# A nanobody against an ArnR1-like winged helix-turn-helix protein

The target was an ArnR1-like winged helix-turn-helix domain-containing protein from a Candidatus Woesearchaeota archaeon.

Target sequence: MPRRERLDILEDMLAAIQRKGEMRPTHLMYKANLAHRQLKHYLDELVQKELVKRTERNGSEYLLITDSGNRFLEKLKEMRAFEETFGI

Starting nanobody, numbered sequentially: QVQLVESGGGLVQAGGSLKVSCAASGRTSRRRGKAWFRQAPGKEREFVSGINVNGNTKYADSVKGRFTISRDNTKNTVSLQMDSLKPEDTAVYYCAAAALSYSLDPDEEDYDYWGQGTQVTVSS

All structures and binding effects described here were computed, not measured.

## CDR1 and the polar contacts of CDR3

The first candidate carried R30V and D107M. Binder R30, in CDR1, had no lasting contact, while D107, in CDR3, formed a salt bridge with target K31. Together, the mutations were predicted to impair binding. Neither new residue engaged the target, so the lost charge pair was the likely cost. The starting design remained the reference, the best design so far.

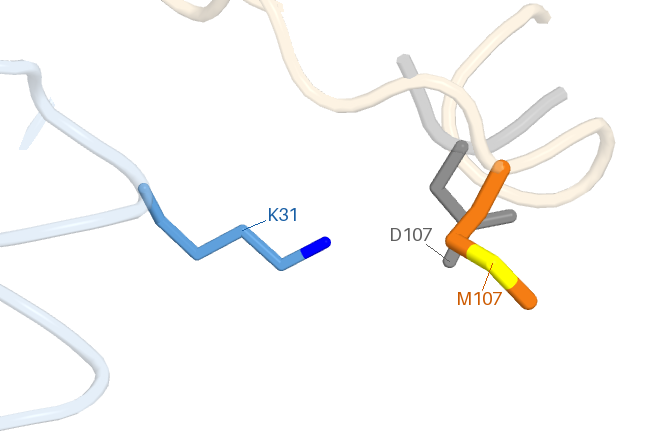
D107M beside target K31, with the old side chain gray, the new one orange and the target blue. Only one of the repeated predictions is pictured each time, with dashes for its possible hydrogen bonds; the description keeps to bonds found in a majority of the models.

S101E and D112W replaced two CDR3 residues: S101 made a backbone hydrogen bond to target D12, and D112 a salt bridge to target R19. Relative to the reference, they made a far poorer predicted binder. No reliable pose emerged, perhaps because an acid had been placed near target D12 and another withdrawn from R19.

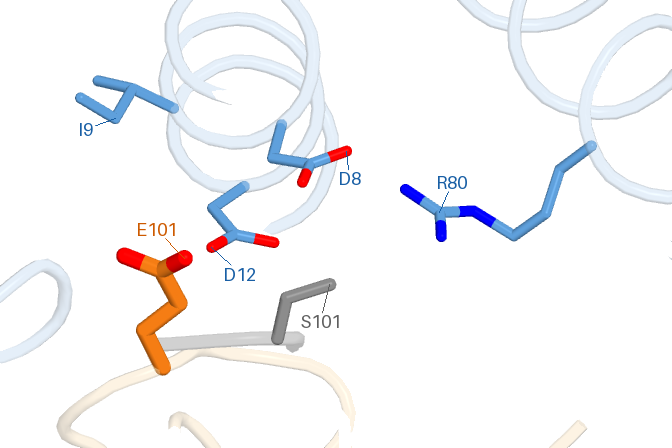
S101E with target D8, I9, D12 and R80.

In CDR1, S29Q and R30Y altered a serine that grazed target E84 and the unengaged arginine. This candidate was expected to stick less well than the reference. Neither new residue held a contact. Binder R27 reached target G87 and binder E109 paired with target K20, while binder D105 left target Y30. These shifts offered no clear explanation.

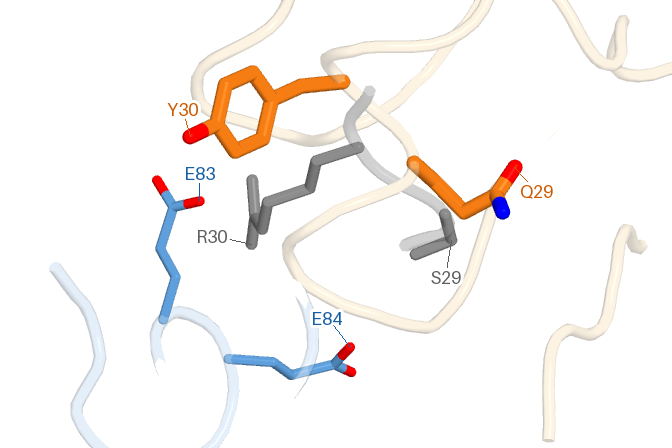
S29Q and R30Y near target E83 and E84.

## CDR2 and the acids around target K31

N54D changed a CDR2 residue that brushed target E5, and D107N neutralized a partner of target K31. Introduced together, they weakened modelled binding. Binder D54 found no stable partner, and N107 only skimmed the lysine. As the amide kept aspartate's approximate shape, the missing charge was a plausible cause.

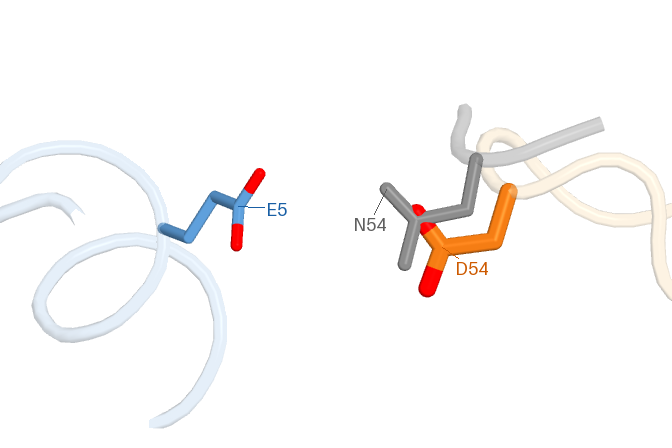
N54D near target E5.

N54D was next paired with D110E, which lengthened a CDR3 acid that lay against target K31 and formed a salt bridge with it. The result was a poorer predicted binder than the reference. Binder D54 now paired with target R4, and binder E110 with target K20 and K31. However, binder D107 lost its bridge, and Y102 exchanged target I9 for R4. The added charge pairs apparently did not repay those losses.

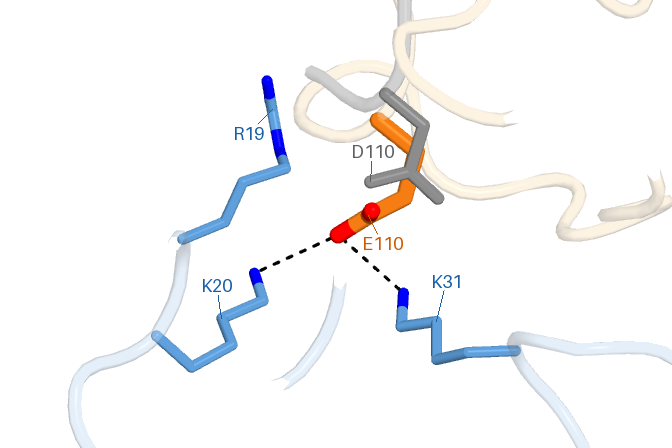
D110E among target R19, K20 and K31.

## CDR3 along the helix bearing target D12

Y102R replaced a CDR3 ring that rested on target D8, I9 and D12, at a position with a backbone hydrogen bond to D12. The candidate was predicted to stick about as well as the reference and was not kept. Arginine retained the I9 and D12 contacts, paired with target E5 and bonded to the backbone of target A32 and N33. Lost packing on D8, and the lost bond from binder S103 to target K31, may have offset these gains.

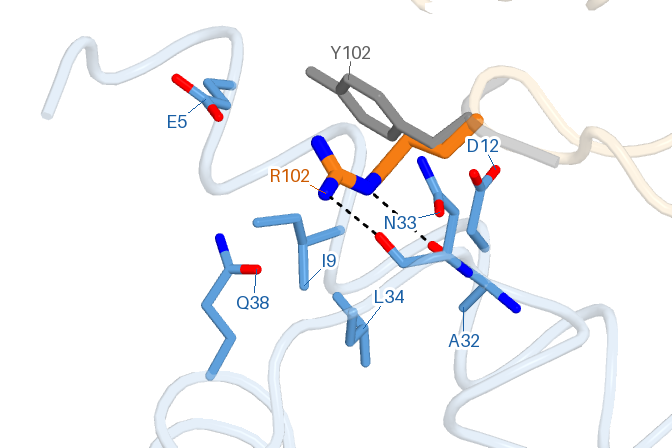
Y102R with target E5, I9, D12, A32 and N33.

S103E and D112E changed the serine bonded to the backbone of target K31 and the aspartate paired with target R19. In this binder, they severely impaired computed binding. Binder E103 formed a salt bridge with target K31, but E112 scarcely reached its arginine. The pose shifted, separating binder R31 from target R80 and costing binder L100 and S101 their contacts with target D12. The longer acids probably fitted the original arrangement poorly.

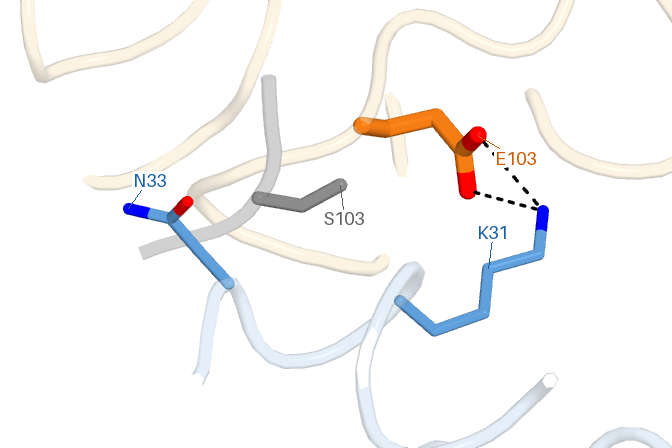
S103E beside target K31 and N33.

R27K altered a CDR1 residue lying against target A81, and L100N a CDR3 leucine covering target D12, A15 and A16. Compared with the reference, this was a much poorer predicted binder. It had no dependable pose, and the loss of nonpolar packing was the likelier cause.

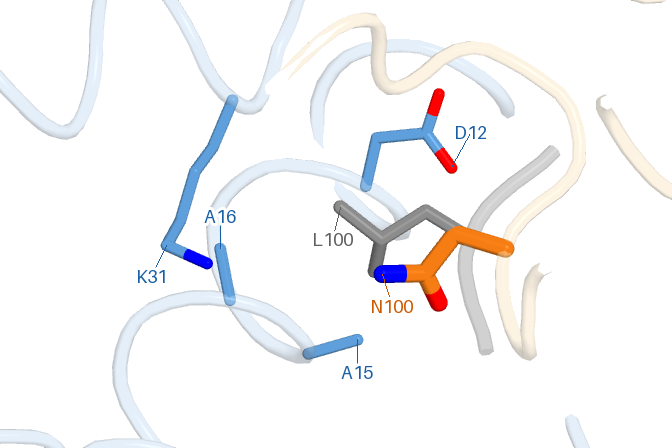
L100N with target D12, A15, A16 and K31.

L100N was then made alone, replacing the same leucine. The candidate was expected to stick far worse than the reference, and again had no settled pose. This mutation therefore sufficed for the loss, presumably because a polar amide suited the methyl groups of target A15 and A16 poorly.

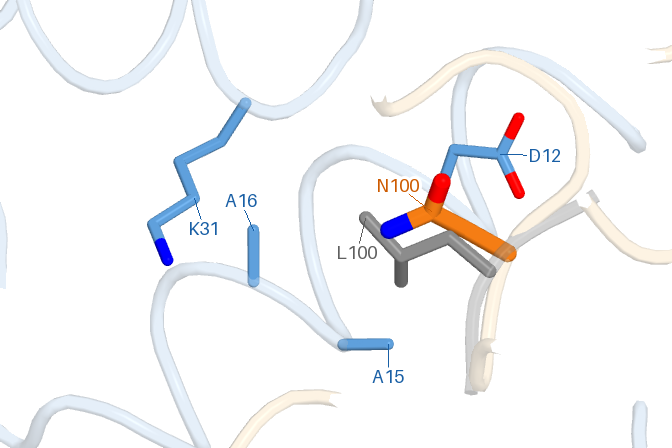
L100N facing target D12, A15 and A16.

S101E was also isolated, at the position whose backbone hydrogen bond reached target D12. On its own, it greatly impaired predicted binding. The nanobody could not be placed with confidence, which suggested repulsion between the glutamate and target D8 and D12.

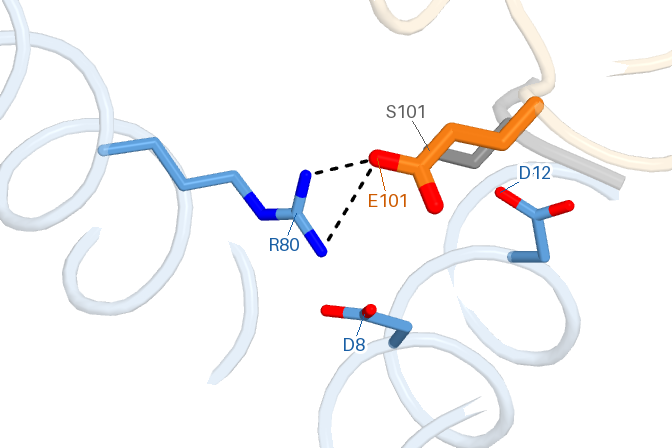
S101E near target D8, D12 and R80.

T28F changed a CDR1 residue with a backbone hydrogen bond to target E84, while Y102W enlarged the ring on target D8, I9 and D12. The pair made a far poorer modelled binder than the reference, with no trustworthy pose. Added bulk at either site could have been responsible.

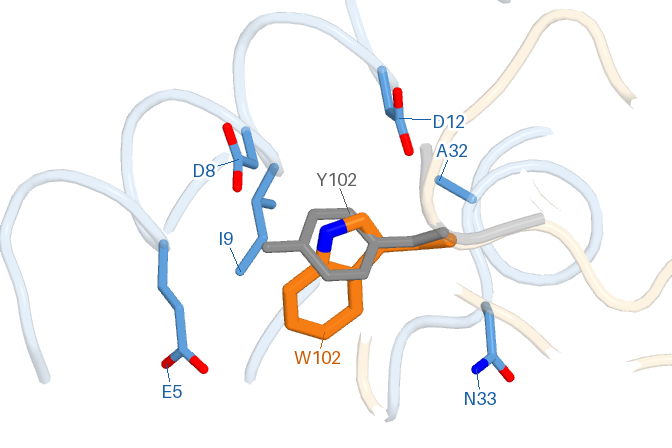
Y102W with target D8, I9, D12 and N33.

Y102F removed only the hydroxyl from that same ring. The nanobody bearing it was predicted to stick better and became the reference. Binder F102 kept the tyrosine's contacts and added a backbone hydrogen bond to target N33. Without the hydroxyl, the residue may have settled more comfortably between the target's helix and loop.

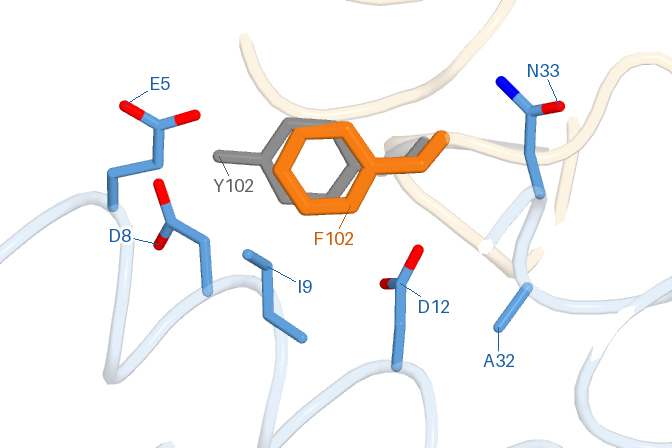
Y102F among target D8, I9, D12 and N33.

On this reference, F102I replaced that ring, and D110E lengthened the acid held against target K31. Together they sharply reduced computed binding and left the pose uncertain. A branched side chain may have substituted poorly for a flat ring, although D110E had also appeared in an earlier, weakened candidate.

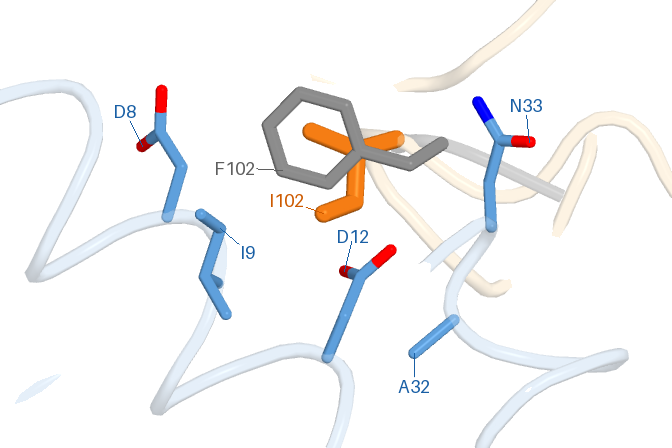
F102I with target D8, I9, D12 and N33.

## Contacts around target K31 and R80

S103G removed the CDR3 side chain bonded to the backbone of target K31. With it came D105N, neutralizing an acid that touched target Y30 and paired with K31. They made a better predicted binder than the reference, and both were carried forward. Binder G103 lightly touched target D12 and K31 through N33, while binder N105 lay against target K31 and took over the bond to its backbone. Binder E109 gained a salt bridge to target K20. Glycine's flexibility may have allowed this exchange, but neither mutation was tested alone.

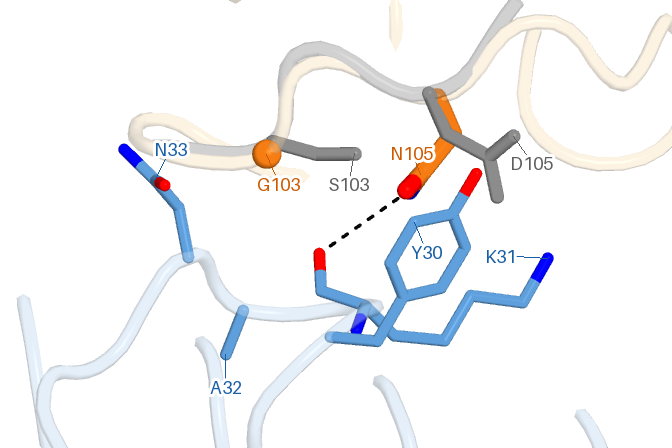
S103G and D105N beside target Y30, K31, A32 and N33.

R31K changed a CDR1 arginine that paired with target E84 but pressed against the like-charged target R80. S101M replaced the serine with the backbone bond to target D12. The candidate bearing both was expected to stick better and became the reference. Binder M101 kept that bond and spread across target D8, E11, D12 and R80, apparently filling space that suited a long, uncharged side chain. Binder K31 lost the E84 bridge but still touched R80, possibly with less repulsion. Either change could have contributed.

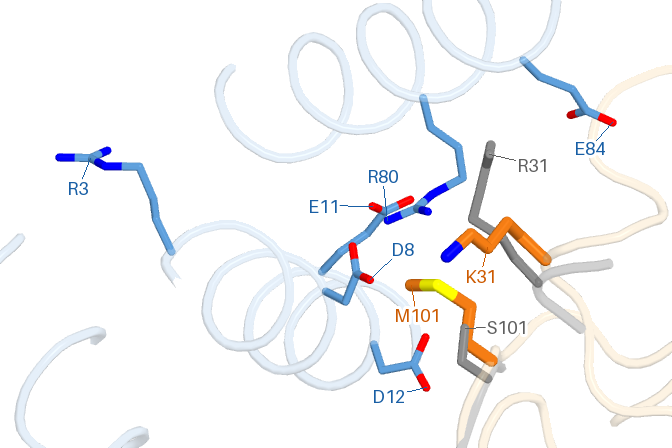
R31K and S101M with target D8, E11, D12, R80 and E84.

## Target R19 and the flanking contacts

A99R replaced a small CDR3 residue nestled against target R19. Introduced into this binder, it was predicted to impair binding severely. No convincing pose was found, plausibly because a bulky cation both crowded and repelled the target's arginine.

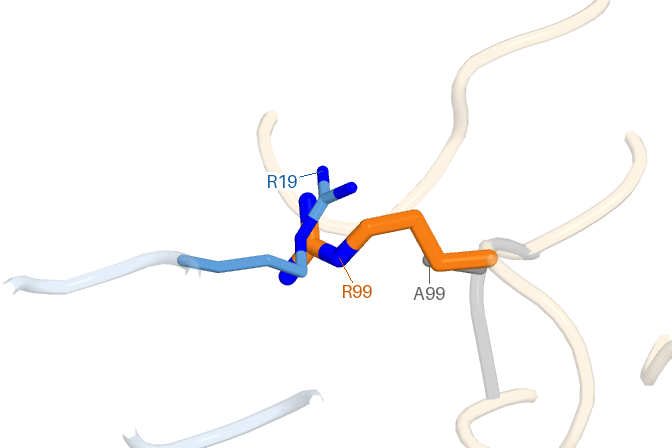
A99R laid onto the reference pose beside target R19.

S29L changed the CDR1 serine that grazed target E84, and D112A removed the acid paired with target R19. The modelled result was a far poorer binder than the reference. Neither new residue held a contact. Although binder N105 reached target Y30, binder K31 left target R80 and binder L100 left target A15. Losing the salt bridge probably loosened the wider interface.

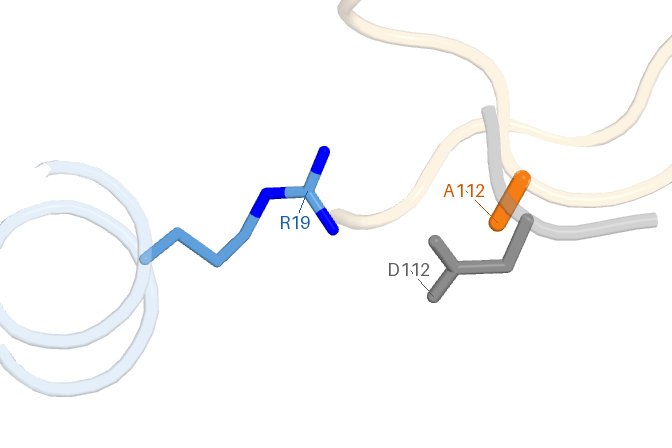
D112A beside target R19.

R27K, now alone, exchanged the CDR1 cation resting on target A81. The candidate was predicted to stick about as well as the reference and was not adopted. Lysine kept the contact, and binder L100 gained one with target A16, so either long, basic side chain seemed adequate.

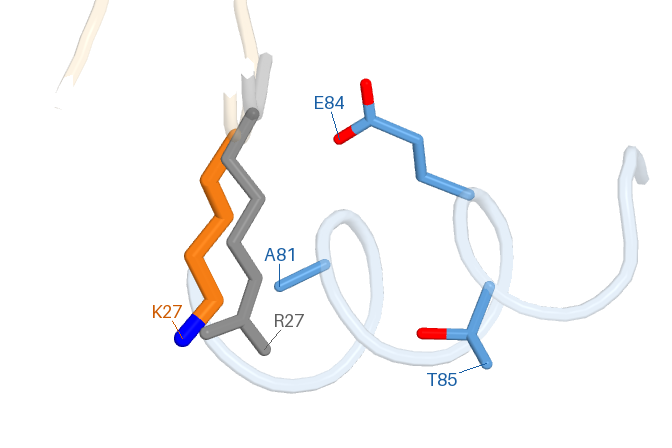
R27K near target A81, E84 and T85.

N105P replaced the amide bonded to the backbone of target K31, and D112Y the acid paired with target R19. Together they greatly weakened computed binding. Binder P105 touched the lysine without a hydrogen bond, while Y112 lay against target R19 and hydrogen-bonded to it. Binder D110 also paired with R19, but binder L100, F102 and E109 lost contacts with target A15, N33 and K31, respectively. Proline's rigidity, the missing bond or the missing charge could have been responsible.

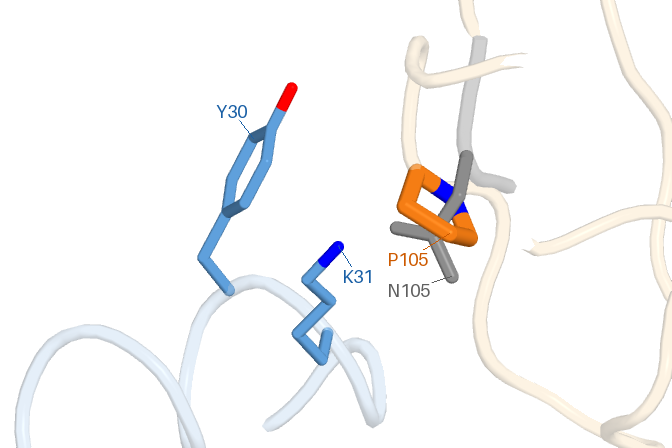
N105P beside target Y30 and K31.

## The interface as a whole

The best design carried R31K, S101M, Y102F, S103G and D105N. It had a confidently modelled interface and was predicted to bind far better than the starting nanobody.

Final sequence: QVQLVESGGGLVQAGGSLKVSCAASGRTSRKRGKAWFRQAPGKEREFVSGINVNGNTKYADSVKGRFTISRDNTKNTVSLQMDSLKPEDTAVYYCAAAALMFGLNPDEEDYDYWGQGTQVTVSS

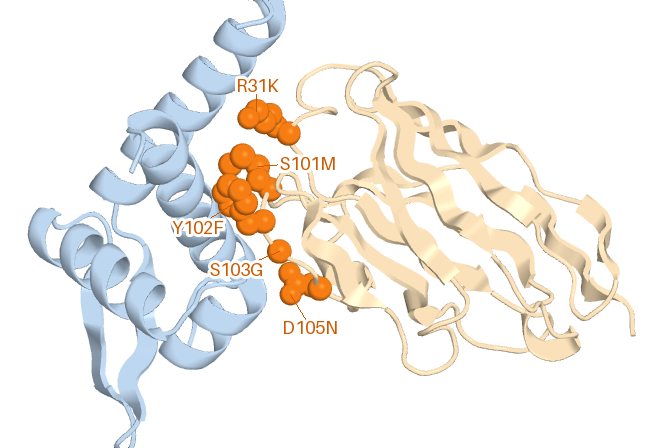
The final complex, with the target pale blue, the binder pale orange and the mutated side chains as orange spheres.

The predictions favored a nonpolar CDR3 stretch along the helix bearing target D12: a small A99, a leucine at 100, a long uncharged M101 and a plain aromatic F102. Around it, binder D107, E109, D110 and D112 supplied acids for target R19, K20 and K31, with G103 and N105 favored as a pair. In CDR1, binder R27, T28 and K31 met target A81, E84 and R80, and lysine served about equally at 27.

The clearest things to avoid in the binder were arginine at 99, asparagine at 100 and glutamate at 101. Every candidate that altered D107, D110 or D112 also lost predicted binding, even when the charge was kept, although each carried a second mutation.